A phenylalanine sits beside a glutamine in a loop of this target, a bacterial RelE-domain-containing protein, next to strands bearing leucines, isoleucines and a glutamate. The binder was a nanobody of 126 residues. All structures and outcomes here were computed, not measured, with each design judged at its predicted interface.

Target sequence: MTYKLVLSDEVRKQLKKMDKHVGLMLAKDMKKRLDGLTNPRQIGKALTGQFKGLWRYRVGSYRVICHIIDDELVVLALEVGHRKEIYK

Starting nanobody: QVQLVESGGGPVEAGGSLRLSCAASGRTSDIRLMAWFRQAPGKEREFLSVLYWDTGLTSIADSVKGRFTMSRDPAKITVYLQMNGLKPEDTAVYYCAAWPKSRSLFSDPGTGNYDWGQGTQVTVSS

In silico complex, binder last:
């Protein structure tokens, strides 16, 4: 059984706001890394504290926060952020 | 800002069921996530479930999977926690929480937090 990557509306908006080439490359890289996984928890990092229940993934220079929905076999991308821009 | 009001707590016998409700008001169009947590005396706040508002898709913590389910009523801007097979170990204050679309999930803990409800007490007797 494999999980399907689904992009939230917020992520779709983020990608559209990026430089066109960068946004297309990030979308392709997210699909390559995150779509079709048999065990999405194995390659991700579980968040702690108030964000328990969410997961973070590395996709090149970007980080992607996801919600894993086991009943639907979905990895839902909630937000993307460049590693230089986050945690500020 | 979103205001959250939990209800439905109270005493219940072991093996029983309760349905908690959390009604949201204020800037409810800005909700991205809704979540349930609980805190037993002397323990850290424990994550139970999280829901992505725009789709209603949920995930449940392993510790309560099979007994608890989360759902929503988008017309009432309300989320629910259905709790079945309750045990004395489930005794805690249950908190509803909301995360707005306008606040980054990459926020520092000091600059971004869930909007929290006041909590509702659940007491499970043996």
């Amino acid at each position: 059984m494999t999980y399907k990557l689904v992009l939230s509306d917020e992520v779709r908006k983020q990608l559209k706001k990026m430089d066109k080439h960068v946004g297309l490359m990030l979308a392709k890289d997210m699909k390559k890394r995150l779509d079709g996984l048999t065990n999405p928890r194995q390659i991700g990092k579980a968040l702690t504290g108030q964000f328990k229940g969410l997961w973070r993934y590395r996709v090149g220079s970007y980080r992607v926060i996801c919600h894993i929905i086991d009943d639907e076999l979905v990895v839902l991308a909630l937000e993307v952020g460049h590693r230089k821009e986050i945690y500020k | 800002q979103v205001q959250l009001v939990e209800s439905g707590g109270g005493p219940v016998e072991a093996g029983g069921s309760l349905r908690l409700s959390c009604a949201a008001s204020g800037r409810t169009s800005d909700i991205r996530l809704m979540a349930w947590f609980r805190q037993a005396p002397g323990k850290e706040r424990e994550f139970l479930s999280v829901l992505y508002w725009d789709t209603g898709l949920t995930s449940i913590a392993d510790s309560v999977k099979g007994r608890f389910t989360m759902s929503r009523d988008p017309a009432k801007i309300t989320v629910y926690l259905q709790m079945n097979g309750l045990k004395p170990e489930d005794t805690a204050v249950y908190y509803c929480a909301a995360w707005p679309k306008s606040r980054s999930l990459f926020s520092d803990p000091g600059t971004g937090n869930y909007d929290w409800g006041q909590g509702t007490q659940v007491t499970v007797s043996s």

Numbering runs sequentially along each chain, without an antibody scheme. Mutations were always in the binder, and each variant was compared with the parent sequence, the best design up to that point.

The first variant was L51->H + Y52->F + S104->H. In CDR2, L51 had no steady contact and Y52 lay against target S8, L76 and L78, while S104 in CDR3 hydrogen-bonded to target E79. The prediction was a large regression from the parent. H104 kept that bond, H51 stayed unengaged, and F52 traded target S8 for H67 and I69. With so much preserved, the contacts did not explain the loss.

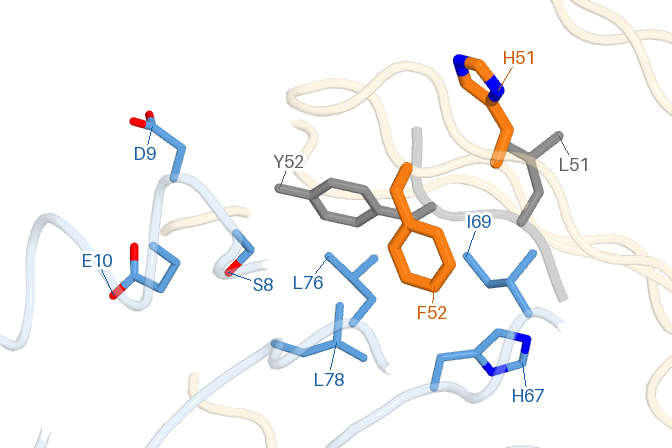
Y52->F and L51->H near target S8, H67, L76 and L78, with old side chains gray, new ones orange and target residues blue. In every panel, a dashed line is a polar contact in that particular model; the text goes by what most predictions agree on, which may be fewer bonds.

W99->K + S104->G + L105->F altered CDR3, where W99 touched target F51, S104 bonded to target E79, and L105 nestled among target F51, I65, L78 and E79. On this prediction, binding would be much weaker. No reliable binding position emerged, so the fault could not be traced to any one mutation.

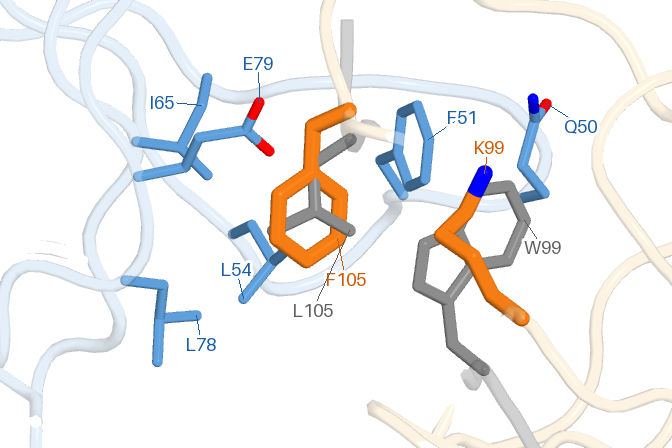
L105->F and W99->K with target F51, L54, I65 and L78.

In L57->I + S59->R + R103->W, the leucine had rested on target I69, the serine had grazed target G53 and H67 through I69, and the arginine had brushed target E79. The computed verdict was detrimental. I57 moved to target H67, R59 reached target K52 and G53, and W103 found no steady partner. Placing an arginine beside a lysine may have cost something, as may leaving I69.

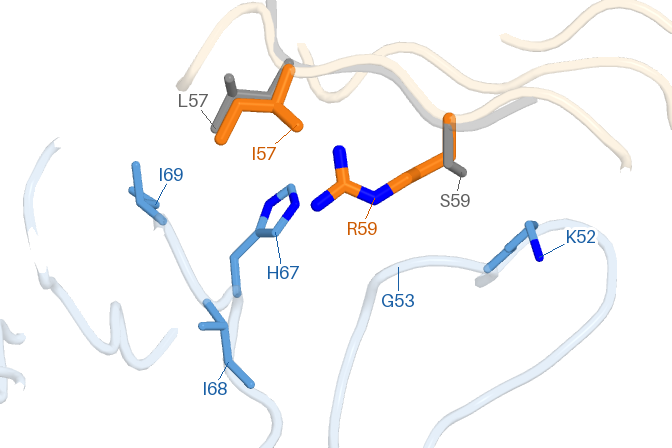
S59->R and L57->I near target K52, H67 and I69, with the old binder laid onto the new pose.

Y52->T + L57->F + S59->L replaced the ring over target L76 and L78, the leucine on target I69 and the lightly engaged serine. This variant was predicted to fall behind the parent. F57 still met target I69 and L59 lay against target G53 and H67, but T52 only skimmed the leucines. Threonine was probably too short to cover that nonpolar surface.

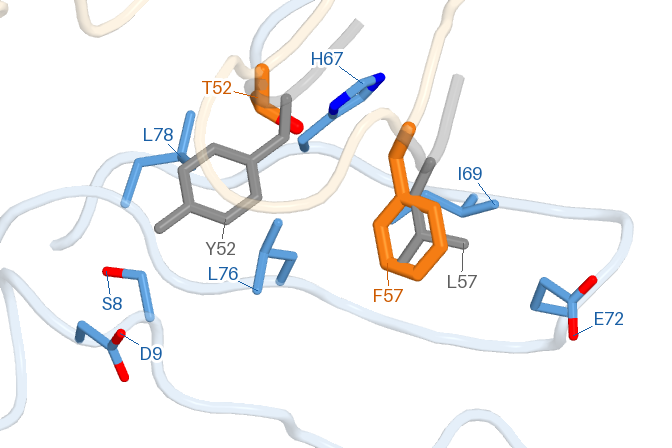
Y52->T and L57->F with target H67, I69, L76 and L78.

R32->P + S104->Y + F106->L changed the neighbors of target E79: R32 in CDR1 formed a salt bridge with it, S104 a hydrogen bond, and F106 lay among target R63, I65, E79, V80, G81 and I86. Predicted binding became far weaker, and the complex could not be modelled with confidence. Proline cannot form a salt bridge and leucine covers less than a ring, but their separate costs were unknown.

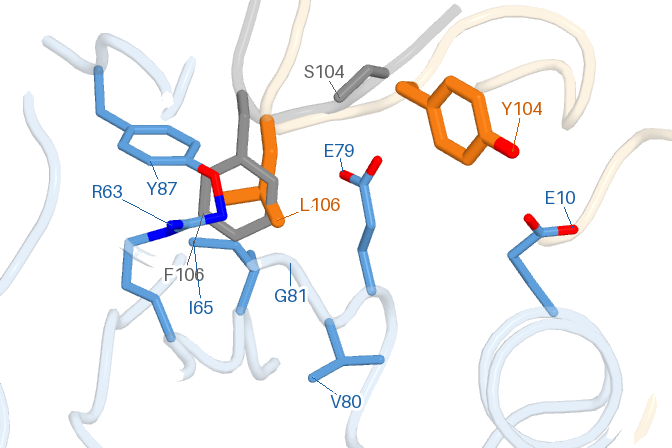
F106->L and S104->Y with target R63, I65, E79 and G81.

T58->I + F106->Q + N113->Q changed that same ring and two residues that only grazed target I69 and Q50, respectively. The model judged the combination harmful. I58 and Q113 remained peripheral. Q106 hydrogen-bonded to the backbone of target R63 but lost E79, V80 and G81, suggesting that a polar bond was poor compensation for broad aromatic packing.

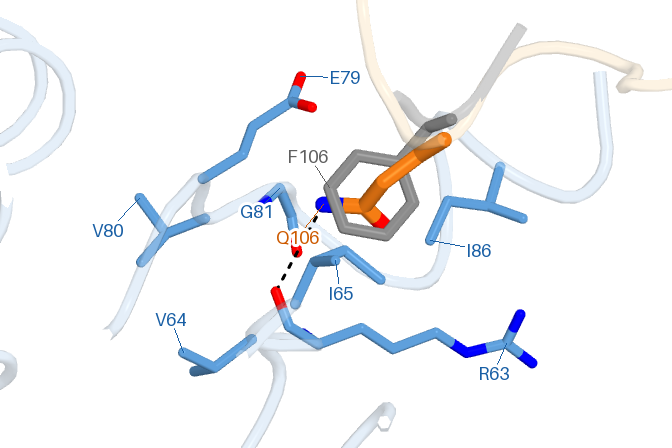
F106->Q with target R63, I65, V80 and I86.

S104->G, tested alone, removed the hydroxyl that bonded to target E79. The computed result was a regression. Glycine made only faint contact with the glutamate, so the hydrogen bond was probably useful, although extra loop flexibility could also have contributed.

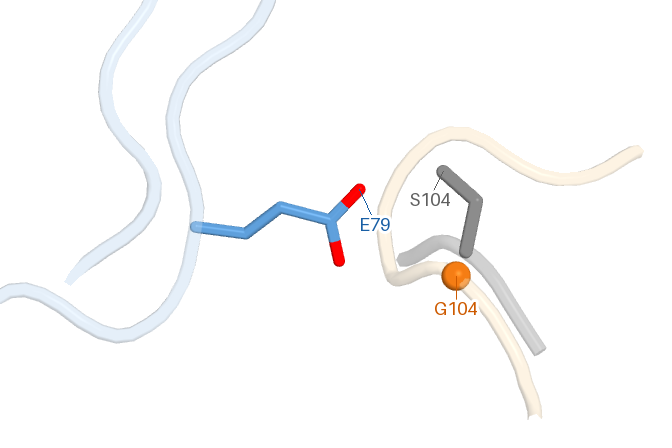
S104->G beside target E79.

K101->R + L105->T + Y114->Q replaced a lysine that brushed target E10, the leucine among target F51, I65 and L78, and a tyrosine against target Q50. By this prediction, binding would weaken greatly. The model found no dependable arrangement of the two proteins. Replacing two large packing residues with smaller polar ones was a plausible cause.

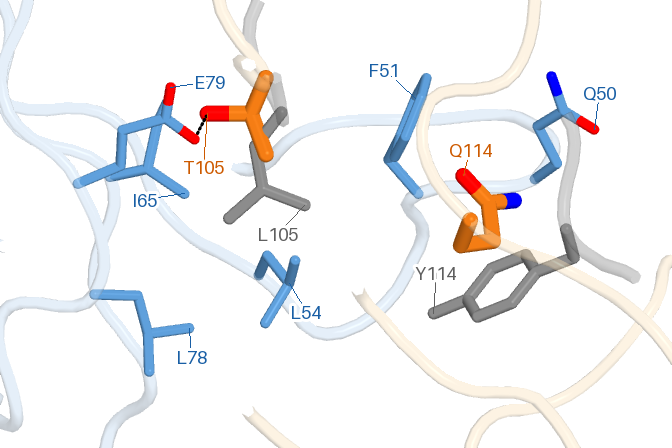
L105->T and Y114->Q with target Q50, F51, I65 and L78.

Y114->W enlarged the CDR3 ring that lay against target Q50. The predicted effect was beneficial, and this variant became the parent sequence. W114 kept the contact and added a hydrogen bond to the backbone of Q50, for which its indole NH is a suitable donor. Binder V50 also gained a backbone bond to target H67, and binder Y52 a bond to the backbone of target D9, so the benefit may have extended across the interface.

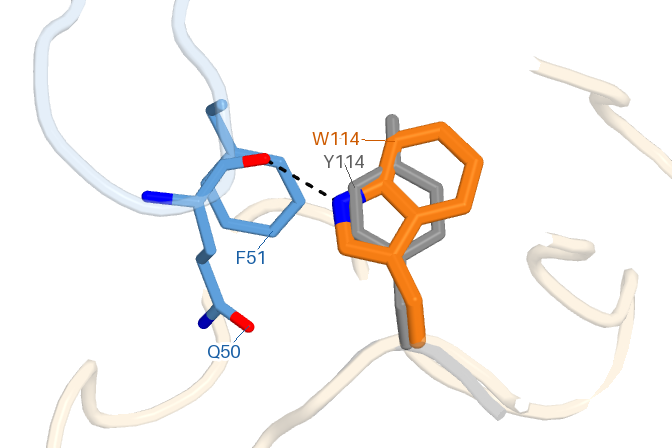
Y114->W beside target Q50 and F51.

L105->T was then made alone, at the leucine that touched target F51, I65, L78 and E79. The prediction fell far below the parent. T105 kept F51 and the backbone bond to E79, and even added another bond to that glutamate, but it lost I65 and L78. This hydrophobic patch apparently needed filling more than it needed a hydrogen bond.

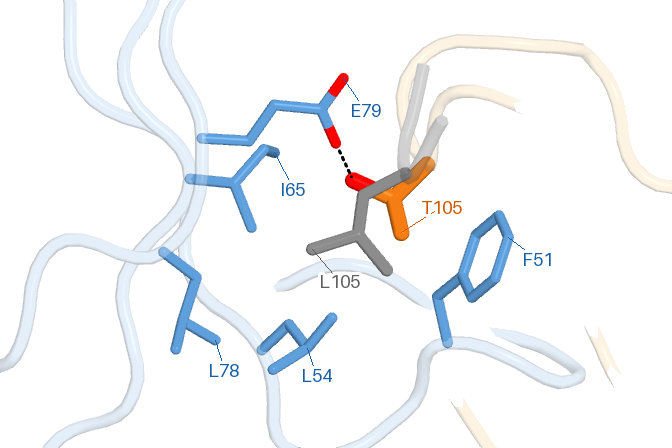
L105->T with target F51, I65, L78 and E79.

Y52->P + L57->N + F106->Y changed the tyrosine bonded to the backbone of target D9, the leucine on target I69 and E72, and the ring between target R63 and I86. Binding was expected to be much weaker. Y106 preserved its packing and bonded to the backbones of target R63 and G81. P52, however, lost target S8 and D9, and N57 lost E72. The CDR2 mutations seemed likelier causes, though burying a new hydroxyl can also be costly.

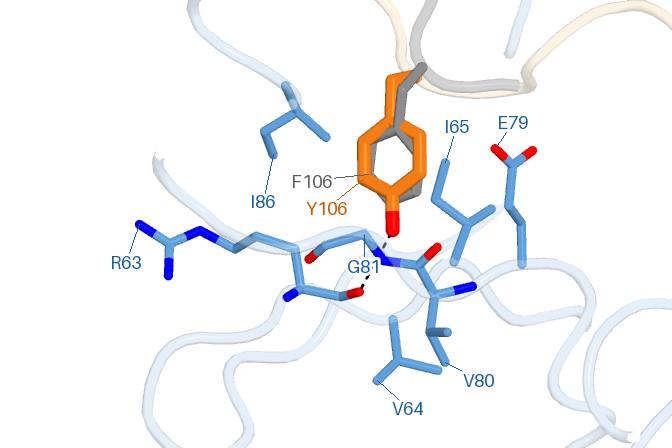
F106->Y with target R63, I65, G81 and I86.

G112->D put a charged side chain on a CDR3 glycine whose backbone hydrogen-bonded to target Q50. The computed verdict was unfavorable. D112 had no lasting contact, and the bonds from binder V50 and Y52 to target H67 and D9 also vanished. In this parent, aspartate may have disturbed how the loop was seated.

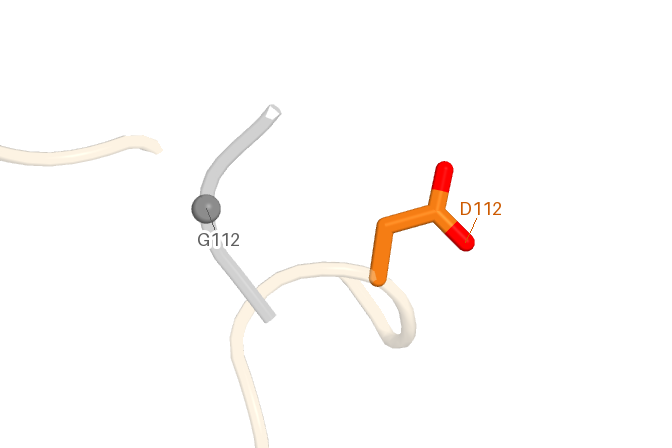
G112->D with the old binder laid onto the new pose and no target residue close enough to be drawn.

R32->I + L33->D + G112->Y changed the same glycine, the arginine paired with target E79 and a CDR1 leucine resting on target L78. The model indicated a severe regression and offered no trustworthy placement. Losing a salt bridge while bringing a charge toward nonpolar surface could have been responsible, but neither change was isolated.

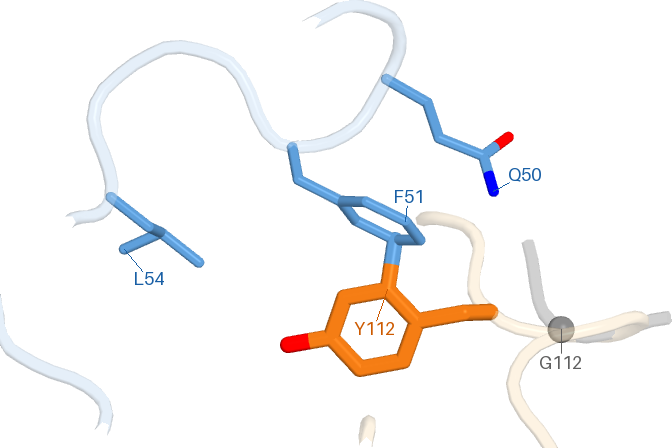
G112->Y near target Q50, F51 and L54.

Y52->R + W99->Y + S107->Q replaced the ring spanning target S8, D9, L76 and L78, a tryptophan against target Q50 and F51, and an unengaged serine. On this prediction, binding would be far weaker. R52 retained only target L76, Y99 retained only F51, and Q107 merely brushed F51. The arginine was probably a poor cover for the target's leucines.

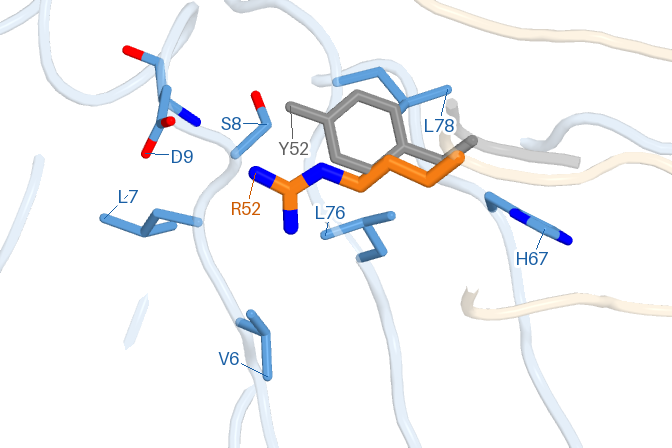
Y52->R with target S8, D9, L76 and L78.

L105->F + T111->E + G112->D changed the leucine in the hydrophobic patch, a threonine without steady contacts and the glycine bonded to target Q50. The modelled effect was beneficial, and all three mutations entered the parent sequence. F105 kept target I65, L78 and the backbone bond to E79, while exchanging F51 for L54. Neither acidic residue engaged the target. Binder R32 gave up its salt bridge for hydrogen bonds to target S8 and the backbone of L78, and contact with E10. A fuller fit by phenylalanine was a plausible reason, but it was not isolated, and both F105 and D112 had appeared in losing variants.

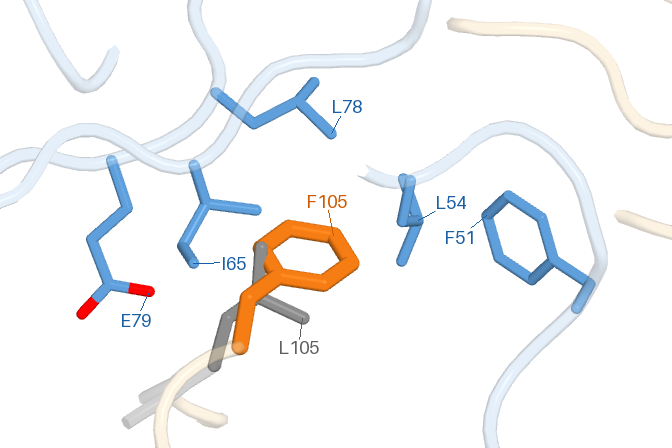
L105->F with target F51, L54, I65 and L78.

W99->R replaced a tryptophan that by now only grazed target Q50. The prediction was a steep decline from the parent. R99 hydrogen-bonded to Q50 and lay against target F51, but the binder shifted, and its R32 returned to target E79 at the expense of S8, E10 and L78. The local gains apparently came with a poorer overall fit.

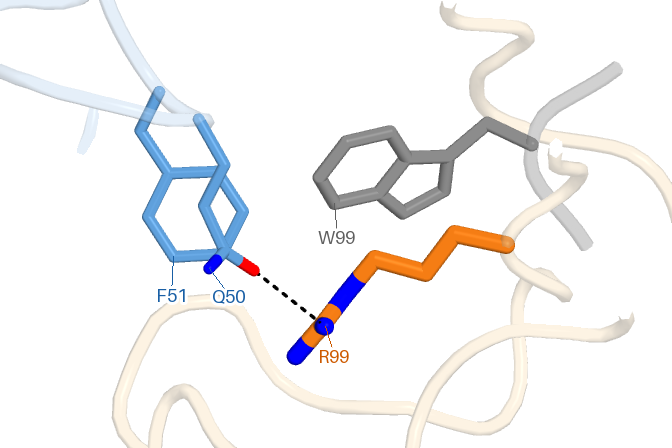
W99->R beside target Q50 and F51.

T58->S + W99->R + W114->Y combined that mutation with changes to a threonine skimming target I69 and the tryptophan now resting on target F51. Predicted binding became stronger, and this variant became the parent sequence. All three new residues touched the target only lightly, but contacts formed elsewhere: binder V50 with target F51, binder D54 with target S8, and binder E111 with target Q50. The smaller ring at 114 may have let the loop accommodate R99 and settle closer, although S58 could also have contributed.

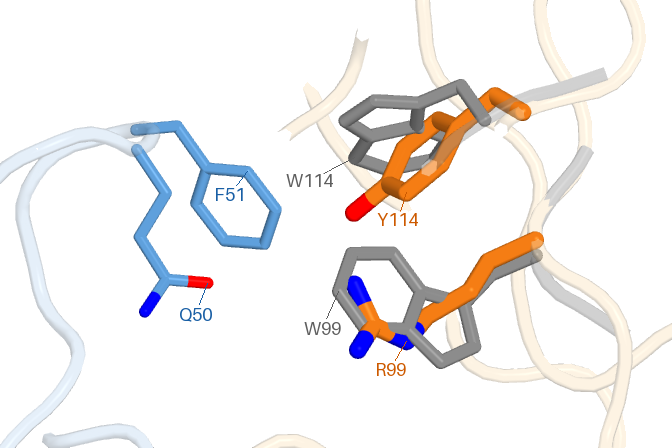
W114->Y and W99->R beside target Q50 and F51.

L57->I + S58->T + R99->W changed the leucine lying across target I69, E72 and L76, and restored the original residues at two lightly engaged positions. The computed verdict was detrimental. I57 only skimmed target I69, E72 and V74, T58 stayed marginal, and W99 had no steady partner. The new contacts of binder V50, D54 and E111 disappeared. As in the earlier I57 variant, branching near the backbone may have suited this surface poorly, though the reversions could equally have mattered.

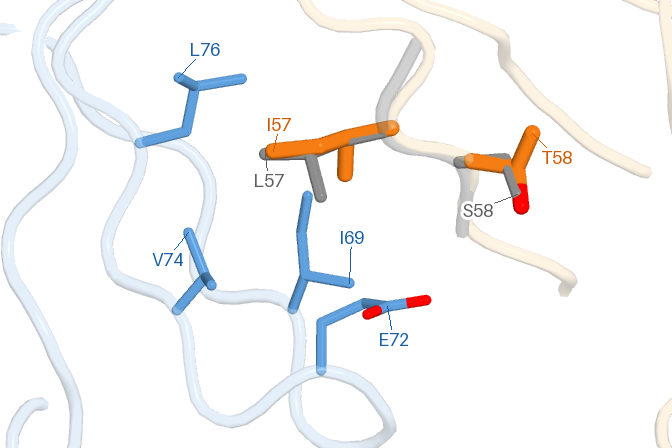
L57->I and S58->T with target I69, E72, V74 and L76.

R32->L + V50->N + F106->H replaced the arginine bonded to target S8 and L78, the valine against target F51 and the ring between target R63 and I86. The model predicted a large regression. The binder shifted, L32 lost steady contact, N50 only brushed target K52, and H106 held just target E79 and I86. Weakening three separate attachments probably unseated the interface.

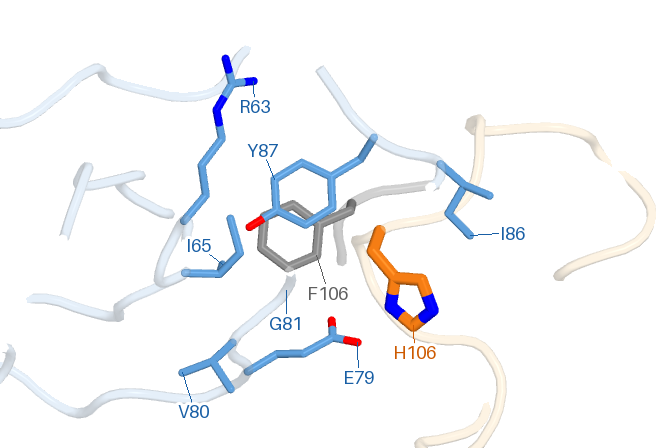
F106->H with target R63, I65, E79 and I86.

The best design overall therefore carried T58->S + W99->R + L105->F + T111->E + G112->D, with position 114 back at its original tyrosine. It was predicted to bind far better than the starting nanobody, and its interface was modelled with confidence.

Final nanobody: QVQLVESGGGPVEAGGSLRLSCAASGRTSDIRLMAWFRQAPGKEREFLSVLYWDTGLSSIADSVKGRFTMSRDPAKITVYLQMNGLKPEDTAVYYCAARPKSRSFFSDPGEDNYDWGQGTQVTVSS

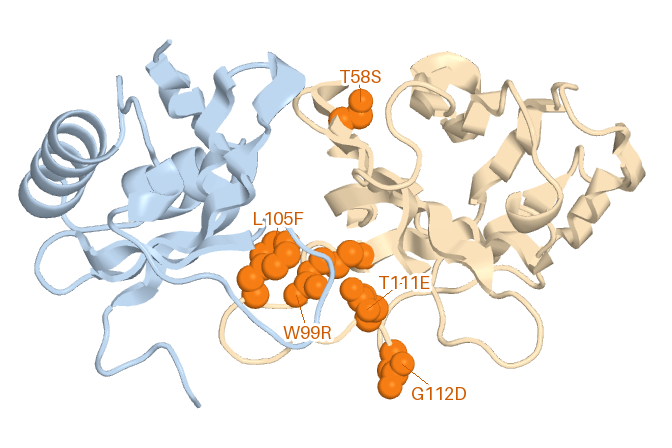
The final complex, with the target pale blue, the binder pale orange and side chains that differ from the start shown as orange spheres.

The predictions favored an interface built on two neighboring CDR3 side chains. Binder position 105 needed a large hydrophobic residue against target L54, I65 and L78, with its backbone bonded to target E79. Position 106 did best as phenylalanine, spread between target R63 and I86. Beside them, S104 supplied a hydrogen bond to target E79. In CDR2, the favored residues were tyrosine at 52, over target H67, L76 and L78, and leucine at 57, against target I69. R32 added hydrogen bonds from CDR1, while binder L33, F47 and V50 gathered around target F51. Apart from 104 and 105, these preferences rested on combined mutations or modelled contacts.

The predictions disfavored small or polar replacements at the main packing positions, even when they added hydrogen bonds, and also disfavored stripping the side chain from 104. Binder positions 99, 112 and 114, near the target's Q50 and F51 loop, depended on context: R99 and D112 each hurt alone yet belonged to the best design, so residues there were best judged in combination.